Q: The target is a helix-turn-helix domain containing protein: MTKPKRPPTNAEFNAAVLDRVIAQAMPADQKGDEFTPADLVARGMTDGSARRFCTQEWKRGALSRRVGMSRLTRRRTWIYKVREGK

The starting antibody Fv, numbered sequentially along each chain, is: VH: QVQLQESGPGLVKPSETLSLTCTVSGGYMVLADYSWIRQPPGKGLEWIGYIRPGGGTSYNPSLKSRVTISVDTAKNQFSLNLNSVTAADTAVYYCARQPVEFLPPRGEATLMAVWGQGTPVTVSS VL: DIVMTQSPLSLPVTPGEPASMSCRSSQSLLHSNGNNYLDWYLQKPGQSPQLLIYLASNRASGVSDRFSGSGSGTNFTLKISRVEAEDVGVYYCMQNLQTPYTFGPGTKVDIK

Modelled complex:
């Protein structure tokens, strides 16, 4: 024997709406001093060279990276930036 | 901190080729465009052209038939060749770095953020 | 080619007072993205040019807030709120909307 589900309270409904809005929020957009491998490809690099540059220089600590929205592709991706002063 | 320094002969004979090199210290060459600019004695600035590493060149039409700009990313250098020089080519030659900004306000940005010190070139017999 | 003109060509100034100079282009420098592709450069005596203002109104990093740029389309102004001795030199505007990039003839700023 199962009880009928009760309707959500106003507080529960509002929390669910807020969670949905947060889940739909876009990652921060790419800034002007930031770049992705796709940006480098658009400038004439090969895809392999652009990806290797970003990865290698990030591993060296010369680039920082964050997840964000690419301005060029409009996709969530790693976004790179040259660190100040190293 | 990116720095640029021009090098090359200060005296070139008429009809010969002027060859200059700009050495880039710091930064990444693939993240900028690079220009040559000149200034005749006591006169204003003239843009010669730029090179985009990996992407090609653009030249001032007034010089296009005589000018070549090239880049060697392994040496962190870019170069200017100007053929068939005359006394009118006597000037201080500057290299400059144009950082690429990947946002719409500067997506085609060509501001010249860093300049070399300049190197005087005299064309004379 | 976009022809750039500047006025005045010579601008004697007194330290502590404001100064203003103008730059005009033969074609609009306003891009469809809403930006004006006009830069200002200062060449101090014996030095290479240095960037002051880009996209008509943005100060470059490290440039004093005494400098401000304004204007749109074909008419642009650079202002110095209080002139200092170190501001002496030639001020060039440059359009970078289209190649060839072209400079104005310069405004020579000198102490009276």
């Amino acid at each position: 024997m199962t009880k009928p589900k009760r309707p959500p309270t106003n507080a529960e409904f509002n929390a669910a709406v807020l969670d949905r809005v947060i889940a739909q929020a876009m990652p921060a957009d790419q800034k002007g001093d930031e770049f992705t491998p796709a940006d480098l490809v658009a400038r004439g690099m090969t895809d392999g060279s652009a990806r290797r540059f970003c990865t290698q220089e990030w591993k060296r600590g010369a680039l920082s990276r964050r997840v964000g929205m690419s301005r060029l592709t409009r996709r969530r991706t790693w976004i790179y930036k040259v660190r100040e002063g190293k | 901190q990116v720095q640029l320094q021009e090098s090359g002969p200060g005296l070139v004979k008429p009809s010969e080729t002027l060859s200059l090199t700009c050495t880039v210290s710091g930064g990444y060459m693939v993240l900028a465009d690079y220009s040559w600019i000149r200034q005749p004695p006591g006169k204003g600035l003239e843009w010669i052209g730029y090179i985009r590493p990996g992407g090609g060149t653009s030249y001032n039409p007034s010089l296009k038939s005589r000018v070549t700009i090239s880049v060697d990313t392994a040496k962190n250098q870019f170069s200017l060749n100007l053929n068939s020089v005359t006394a009118a080519d006597t000037a201080v030659y500057y290299c400059a770095r144009q950082p690429v900004e990947f946002l719409p306000p500067r997506g085609e940005a060509t501001l010249m953020a860093v300049w070399g010190q300049g190197t005087p070139v005299t064309v004379s017999s | 080619d976009i022809v750039m003109t500047q006025s005045p060509l010579s601008l004697p100034v007194t330290p502590g007072e404001p100064a203003s100079m103008s730059c005009r282009s033969s074609q609009s420098l306003l891009h469809s993205n809403g930006n004006n592709y006009l830069d200002w450069y200062l060449q101090k005596p014996g030095q290479s040019p240095q960037l002051l203002i880009y996209l008509a109104s943005n100060r470059a990093s490290g440039v004093s807030d005494r400098f401000s740029g304004s204007g749109s389309g074909t008419n642009f102004t650079l202002k110095i709120s209080r002139v200092e001795a170190e501001d002496v030199g030639v001020y060039y505007c440059m359009q970078n909307l289209q190649t060839p990039y072209t400079f104005g003839p310069g405004t020579k700023v000198d102490i009276k």

A: Every structure and binding outcome here comes from computation rather than experiment.

Q: Heavy glycine 54 to tyrosine replaces a residue that grazes target Arg43 and Gly44. Claim: this variant binds better than the start. Agree or disagree?

A: Agree, it is predicted to bind better and becomes the incumbent. The ring rests against target Gly44 and Met45, probably covering surface that glycine leaves bare.

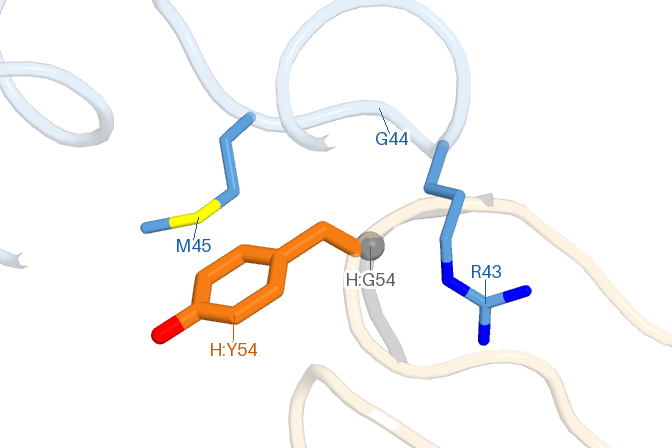
Heavy glycine 54 (gray) to tyrosine (orange) is shown with target Arg43, Gly44 and Met45 (blue). Here and below, any dashes link polar atoms that lie close in one sampled model; the discussion ignores those that don't recur across predictions.

Q: Heavy Val30 contacts target Leu40, Arg43, Met45 and Phe53; heavy Glu101 brushes target Gly32. Which direction does binding move with valine 30 to isoleucine plus glutamate 101 to isoleucine?

A: Upward in the prediction, so both stay. Heavy Ile30 keeps those partners, heavy Ile101 settles against Gly32, and backbone bonding to target Arg71 moves from heavy Phe102 to Leu103 and Gly107. Either replacement may improve the fit.

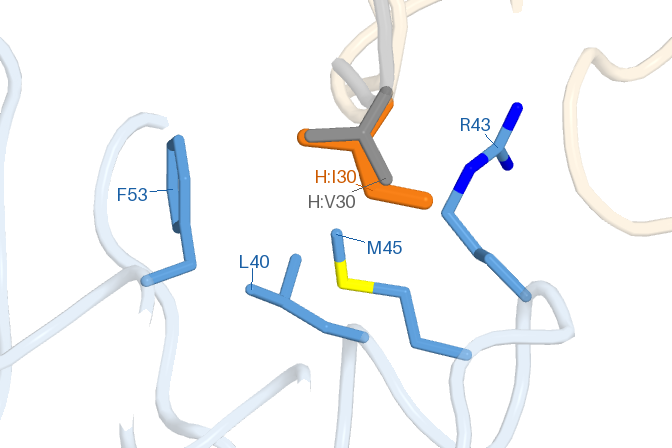
Heavy valine 30 to isoleucine appears with target Leu40, Arg43, Met45 and Phe53.

Q: Heavy Gly55 grazes target Arg43, which forms a salt bridge with heavy Glu108. Does glycine 55 to glutamate plus glutamate 108 to lysine improve affinity?

A: No, predicted affinity is far poorer. Heavy Glu55 reaches Arg43, but heavy Lys108 has no stable contact. Charge repulsion plausibly contributes.

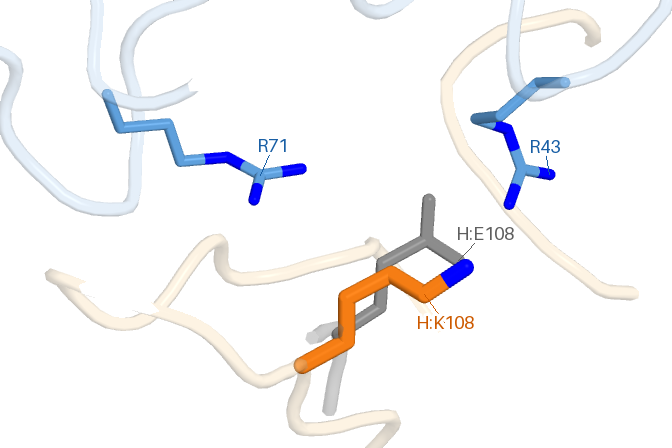
Heavy glutamate 108 to lysine appears with target Arg43 and Arg71.

Q: Any penalty from heavy methionine 112 to isoleucine, at a position without lasting target contact?

A: None predicted, and no bonus either, so methionine stays. Isoleucine also sits clear of the target, which probably explains it.

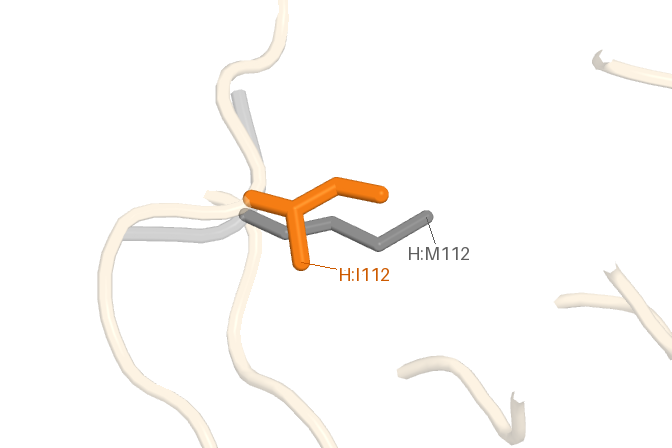
Heavy methionine 112 to isoleucine appears with no target residue nearby.

Q: Heavy Tyr28 lies against target Phe53, Glu57, Leu63 and Val82, hydrogen bonding to Glu57 and Arg60. Heavy Tyr54 covers target Gly44 and Met45. Does tyrosine 28 to valine plus tyrosine 54 to arginine make a better binder?

A: No, a far worse one in the prediction. Valine retains only Phe53 and Val82, and arginine only Met45. Losing either ring could matter.

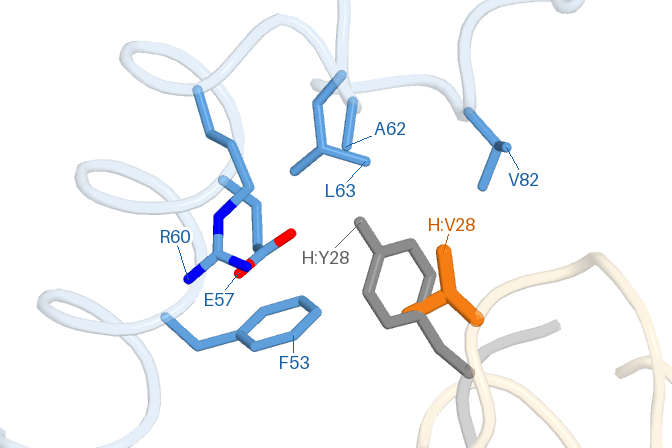
Heavy tyrosine 28 to valine appears with target Phe53, Glu57 and Val82.

Q: Heavy Ile30 touches target Leu40, Met45 and Phe53 and makes a backbone hydrogen bond to Arg43. Claim: isoleucine 30 to proline beats the incumbent. Agree or disagree?

A: Disagree; modelled binding is far worse. Of those contacts only Phe53 remains, and heavy Ala32 also loses its bond to Arg43. Proline's constrained backbone probably distorts the loop.

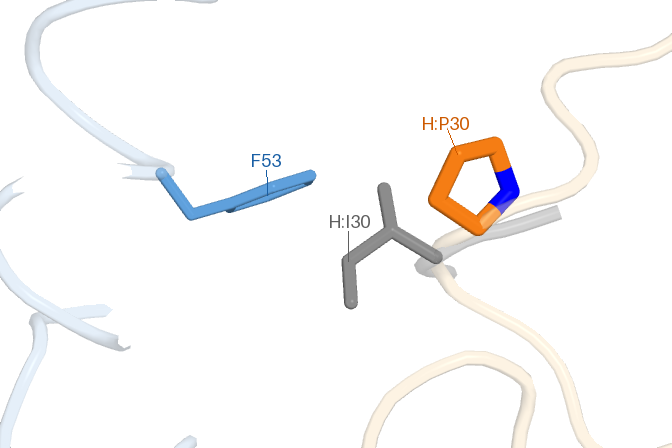
Heavy isoleucine 30 to proline appears with target Phe53, the old binder overlaid on the new pose.

Q: Heavy Tyr28 occupies the target's Phe53 patch; heavy Pro105 skims target Arg71 and Leu72. Which way does binding move with tyrosine 28 to lysine plus proline 105 to valine?

A: Steeply downward, as computed. No reliable pose emerges, so contacts cannot explain the drop.

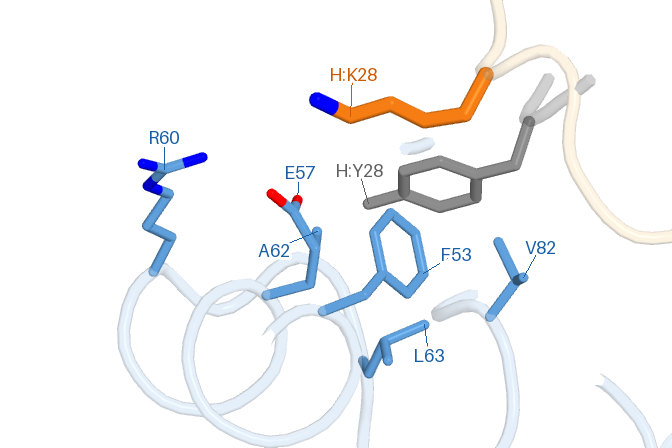
Heavy tyrosine 28 to lysine appears with target Phe53, Glu57 and Arg60.

Q: Heavy Phe102 contacts target Phe35, Asp39, Arg43 and Arg71, and bonds backbone to backbone with Gly32. Does phenylalanine 102 to leucine, with heavy tyrosine 28 to alanine at the Phe53 patch, improve affinity?

A: No, expected affinity is far poorer. Leucine loses Arg43, alanine keeps only Phe53, and heavy Ile30 and Ala32 lose their bonds to Arg43. The smaller side chains may underfill their sites.

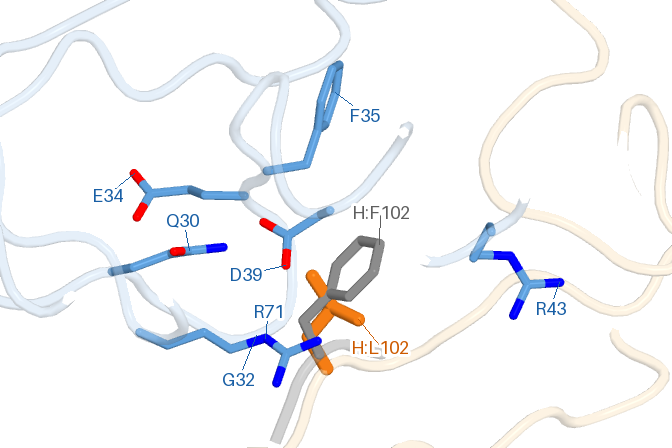
Heavy phenylalanine 102 to leucine appears with target Phe35, Asp39 and Arg43.

Q: Any penalty from heavy tyrosine 28 to glycine alone, at that same patch?

A: Yes, a large predicted penalty. Glycine holds no stable contact, and heavy Ile30 and Ala32 again lose their bonds to target Arg43. The ring seems to anchor the loop, though glycine's flexibility may also hurt.

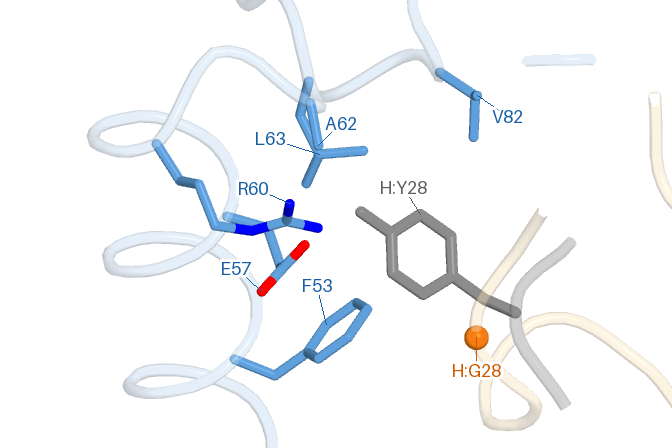
Heavy tyrosine 28 to glycine appears with target Phe53, Glu57 and Leu63.

Q: Heavy Pro105 skims target Arg71 and Leu72; heavy Gly107 bonds to Arg71 through its backbone. Does proline 105 to aspartate plus glycine 107 to serine make a better binder?

A: Yes, it is predicted to, and this variant becomes the incumbent. Aspartate makes no lasting contact and serine keeps the bond. However, heavy Arg106 now hydrogen bonds to Arg71 and Leu72, and heavy Glu108 gains a salt bridge to Arg71. The replacements may act by positioning their neighbours.

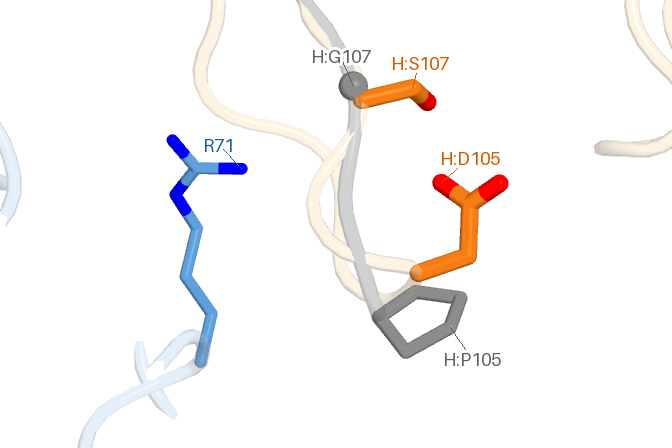
Heavy glycine 107 to serine and proline 105 to aspartate appear with target Arg71.

Q: Heavy Ile101 touches target Gly32; heavy Arg106 bonds to target Arg71 and Leu72. Claim: isoleucine 101 to valine plus arginine 106 to lysine beats the incumbent. Agree or disagree?

A: Disagree; it is predicted to be about equal, so the incumbent stands. Both replacements preserve the contacts, probably because their chemistry changes little.

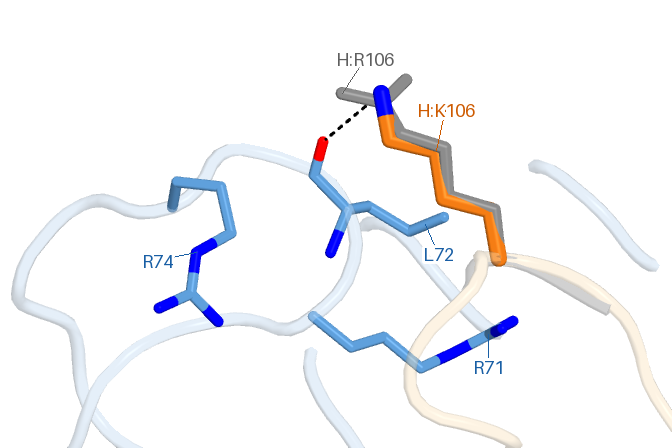
Heavy arginine 106 to lysine appears with target Arg71, Leu72 and Arg74.

Q: Heavy Ala32 now only brushes target Arg43; heavy Glu108 pairs with target Arg43 and Arg71. Where does binding go with alanine 32 to tyrosine plus glutamate 108 to glutamine?

A: Far downward, as modelled. Tyrosine gains a backbone bond to Arg43, but neutral glutamine loses both salt bridges. As with lysine here, the missing negative charge is suspect, though neither variant isolates it.

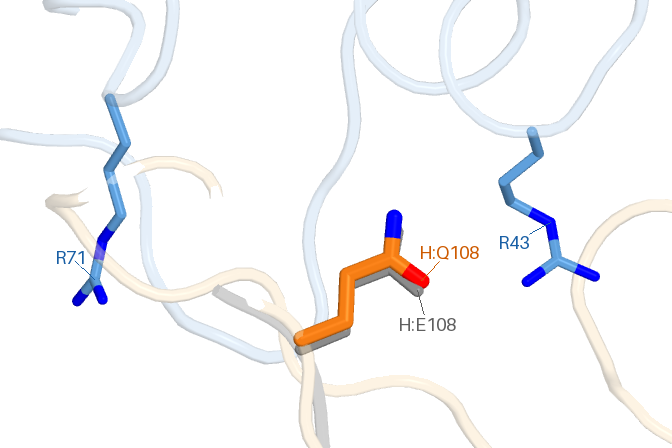
Heavy glutamate 108 to glutamine appears with target Arg43 and Arg71.

Q: Heavy Arg52 lies against the like-charged target Arg43; heavy Leu103 makes a backbone bond to target Arg71. Does arginine 52 to serine plus leucine 103 to proline improve affinity?

A: No, computed affinity is much poorer. Serine hydrogen bonds to Arg43 and proline touches Arg71, but the pose shifts, and heavy Phe102 and Arg106 lose contacts with Arg71. A reshaped loop may outweigh any relief from repulsion.

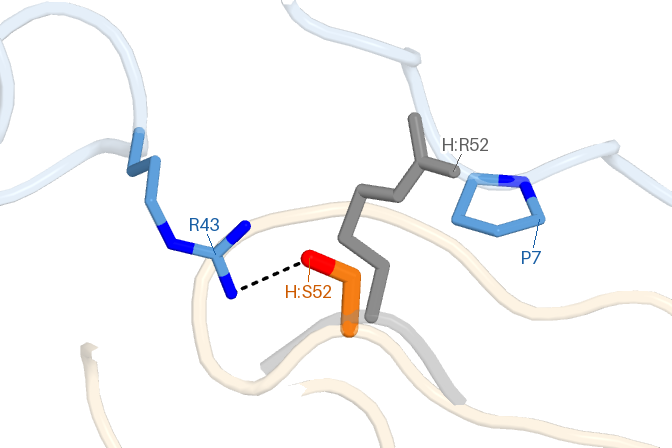
Heavy arginine 52 to serine appears with target Pro7 and Arg43, the old binder overlaid on the new pose.

Q: Any penalty from heavy arginine 52 to lysine, beside target Arg43, plus heavy proline 104 to asparagine, where proline grazes target Arg71?

A: None predicted, and no bonus, so neither is kept. Lysine remains near Arg43, and asparagine only skims target Gln30 and Arg71. Some contacts lapse, including heavy Glu108's bridge to Arg71, suggesting that not all are essential.

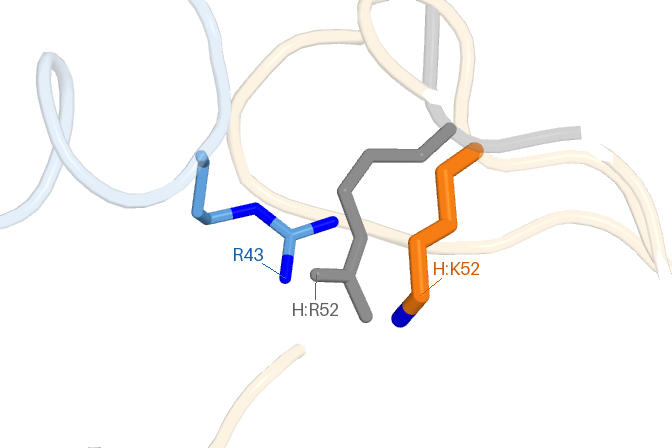
Heavy arginine 52 to lysine appears with target Arg43.

Q: Heavy Ile101 meets target Gly32; heavy Ser107 bonds to target Arg71. Does isoleucine 101 to alanine plus serine 107 to glutamine make a better binder?

A: No, a far worse one by prediction. Glutamine keeps the backbone bond, but alanine hardly reaches Gly32, and heavy Arg106 and Glu108 lose their links to Arg71. Looser packing and an altered loop could both contribute.

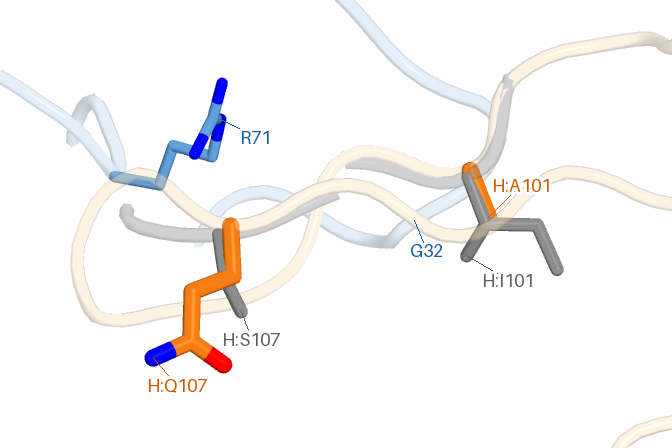
Heavy serine 107 to glutamine and isoleucine 101 to alanine appear with target Gly32 and Arg71.

Q: Heavy Phe102 engages target Gly32, Phe35, Asp39, Arg43 and Arg71; heavy Arg106 holds target Arg71 and Leu72. Claim: phenylalanine 102 to valine plus arginine 106 to leucine binds better. Agree or disagree?

A: Disagree; predicted binding is far worse. Valine merely grazes Arg71 and leucine has no stable partner, so the loop apparently loses much of its grip.

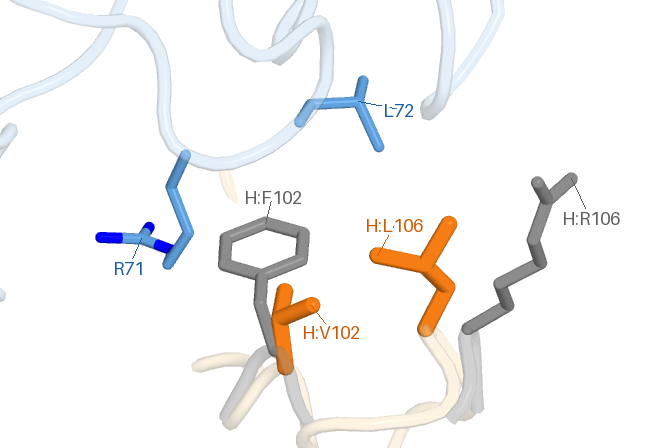
Heavy phenylalanine 102 to valine and arginine 106 to leucine appear with target Arg71 and Leu72, the old binder overlaid on the new pose.

Q: Heavy Tyr28 covers the target's Phe53 patch and hydrogen bonds to Glu57. Which direction does binding move with tyrosine 28 to leucine?

A: Downward in the prediction. Leucine touches the patch only lightly and cannot make that bond, suggesting that hydrophobicity alone is insufficient.

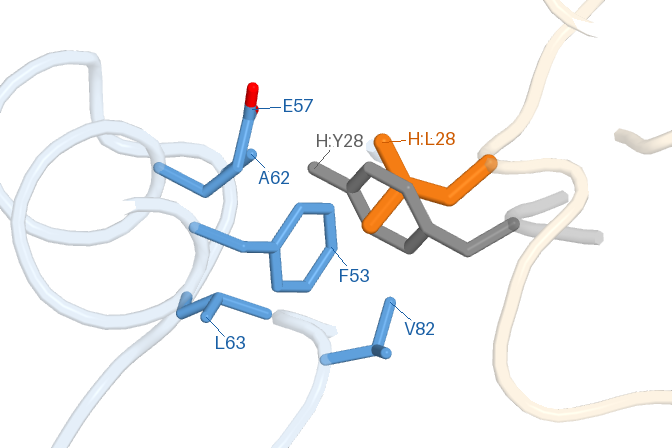
Heavy tyrosine 28 to leucine appears with target Phe53, Glu57, Leu63 and Val82.

Q: Heavy Asp33 forms a salt bridge with target Arg43. Does aspartate 33 to tyrosine give better affinity than the incumbent has?

A: No, predicted affinity is far poorer, with no trustworthy pose. Lost charge and added bulk are plausible causes.

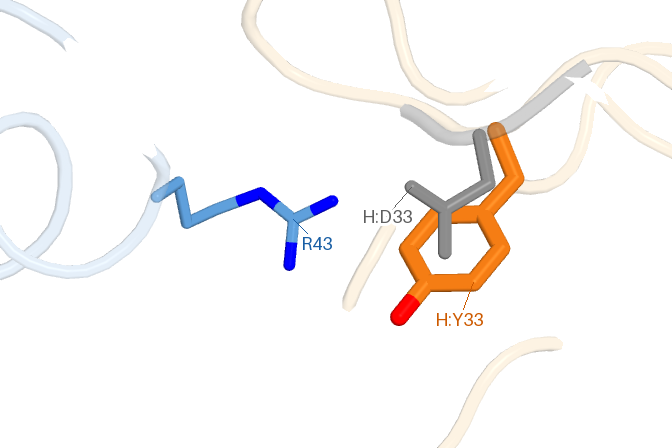
Heavy aspartate 33 to tyrosine appears with target Arg43.

Q: Which design is best overall?

A: The incumbent, carrying heavy valine 30 to isoleucine, glycine 54 to tyrosine, glutamate 101 to isoleucine, proline 105 to aspartate and glycine 107 to serine. It is predicted to bind far better than the start, with a confidently modelled interface: VH: QVQLQESGPGLVKPSETLSLTCTVSGGYMILADYSWIRQPPGKGLEWIGYIRPYGGTSYNPSLKSRVTISVDTAKNQFSLNLNSVTAADTAVYYCARQPVIFLPDRSEATLMAVWGQGTPVTVSS VL: DIVMTQSPLSLPVTPGEPASMSCRSSQSLLHSNGNNYLDWYLQKPGQSPQLLIYLASNRASGVSDRFSGSGSGTNFTLKISRVEAEDVGVYYCMQNLQTPYTFGPGTKVDIK

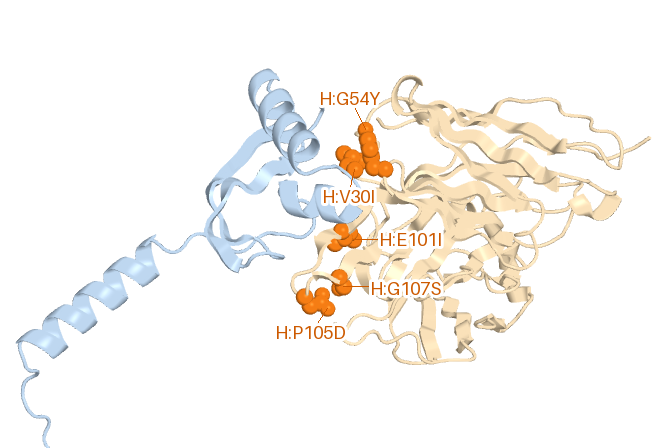
The final complex shows the target pale blue, the binder pale orange and the changed side chains as orange spheres.

Q: What does this target want from a binder?

A: The predictions favor an interface carried by the heavy chain. For packing, they favor heavy Tyr28 against target Phe53 and Glu57, heavy Ile30 and Tyr54 around target Met45, aromatic heavy Phe102 against target Phe35, and isoleucine or valine at heavy 101. Target Arg43 and Arg71 suit acidic partners, heavy Asp33 and Glu108, with Arg71 also taking backbone bonds from heavy 103, 106 and 107. Arginine or lysine serves at heavy 106.

They disfavor replacing heavy Tyr28, proline at heavy 30 and tyrosine at heavy 33. Paired replacements also warn, less conclusively, against shrinking heavy Phe102 or removing heavy Glu108's negative charge.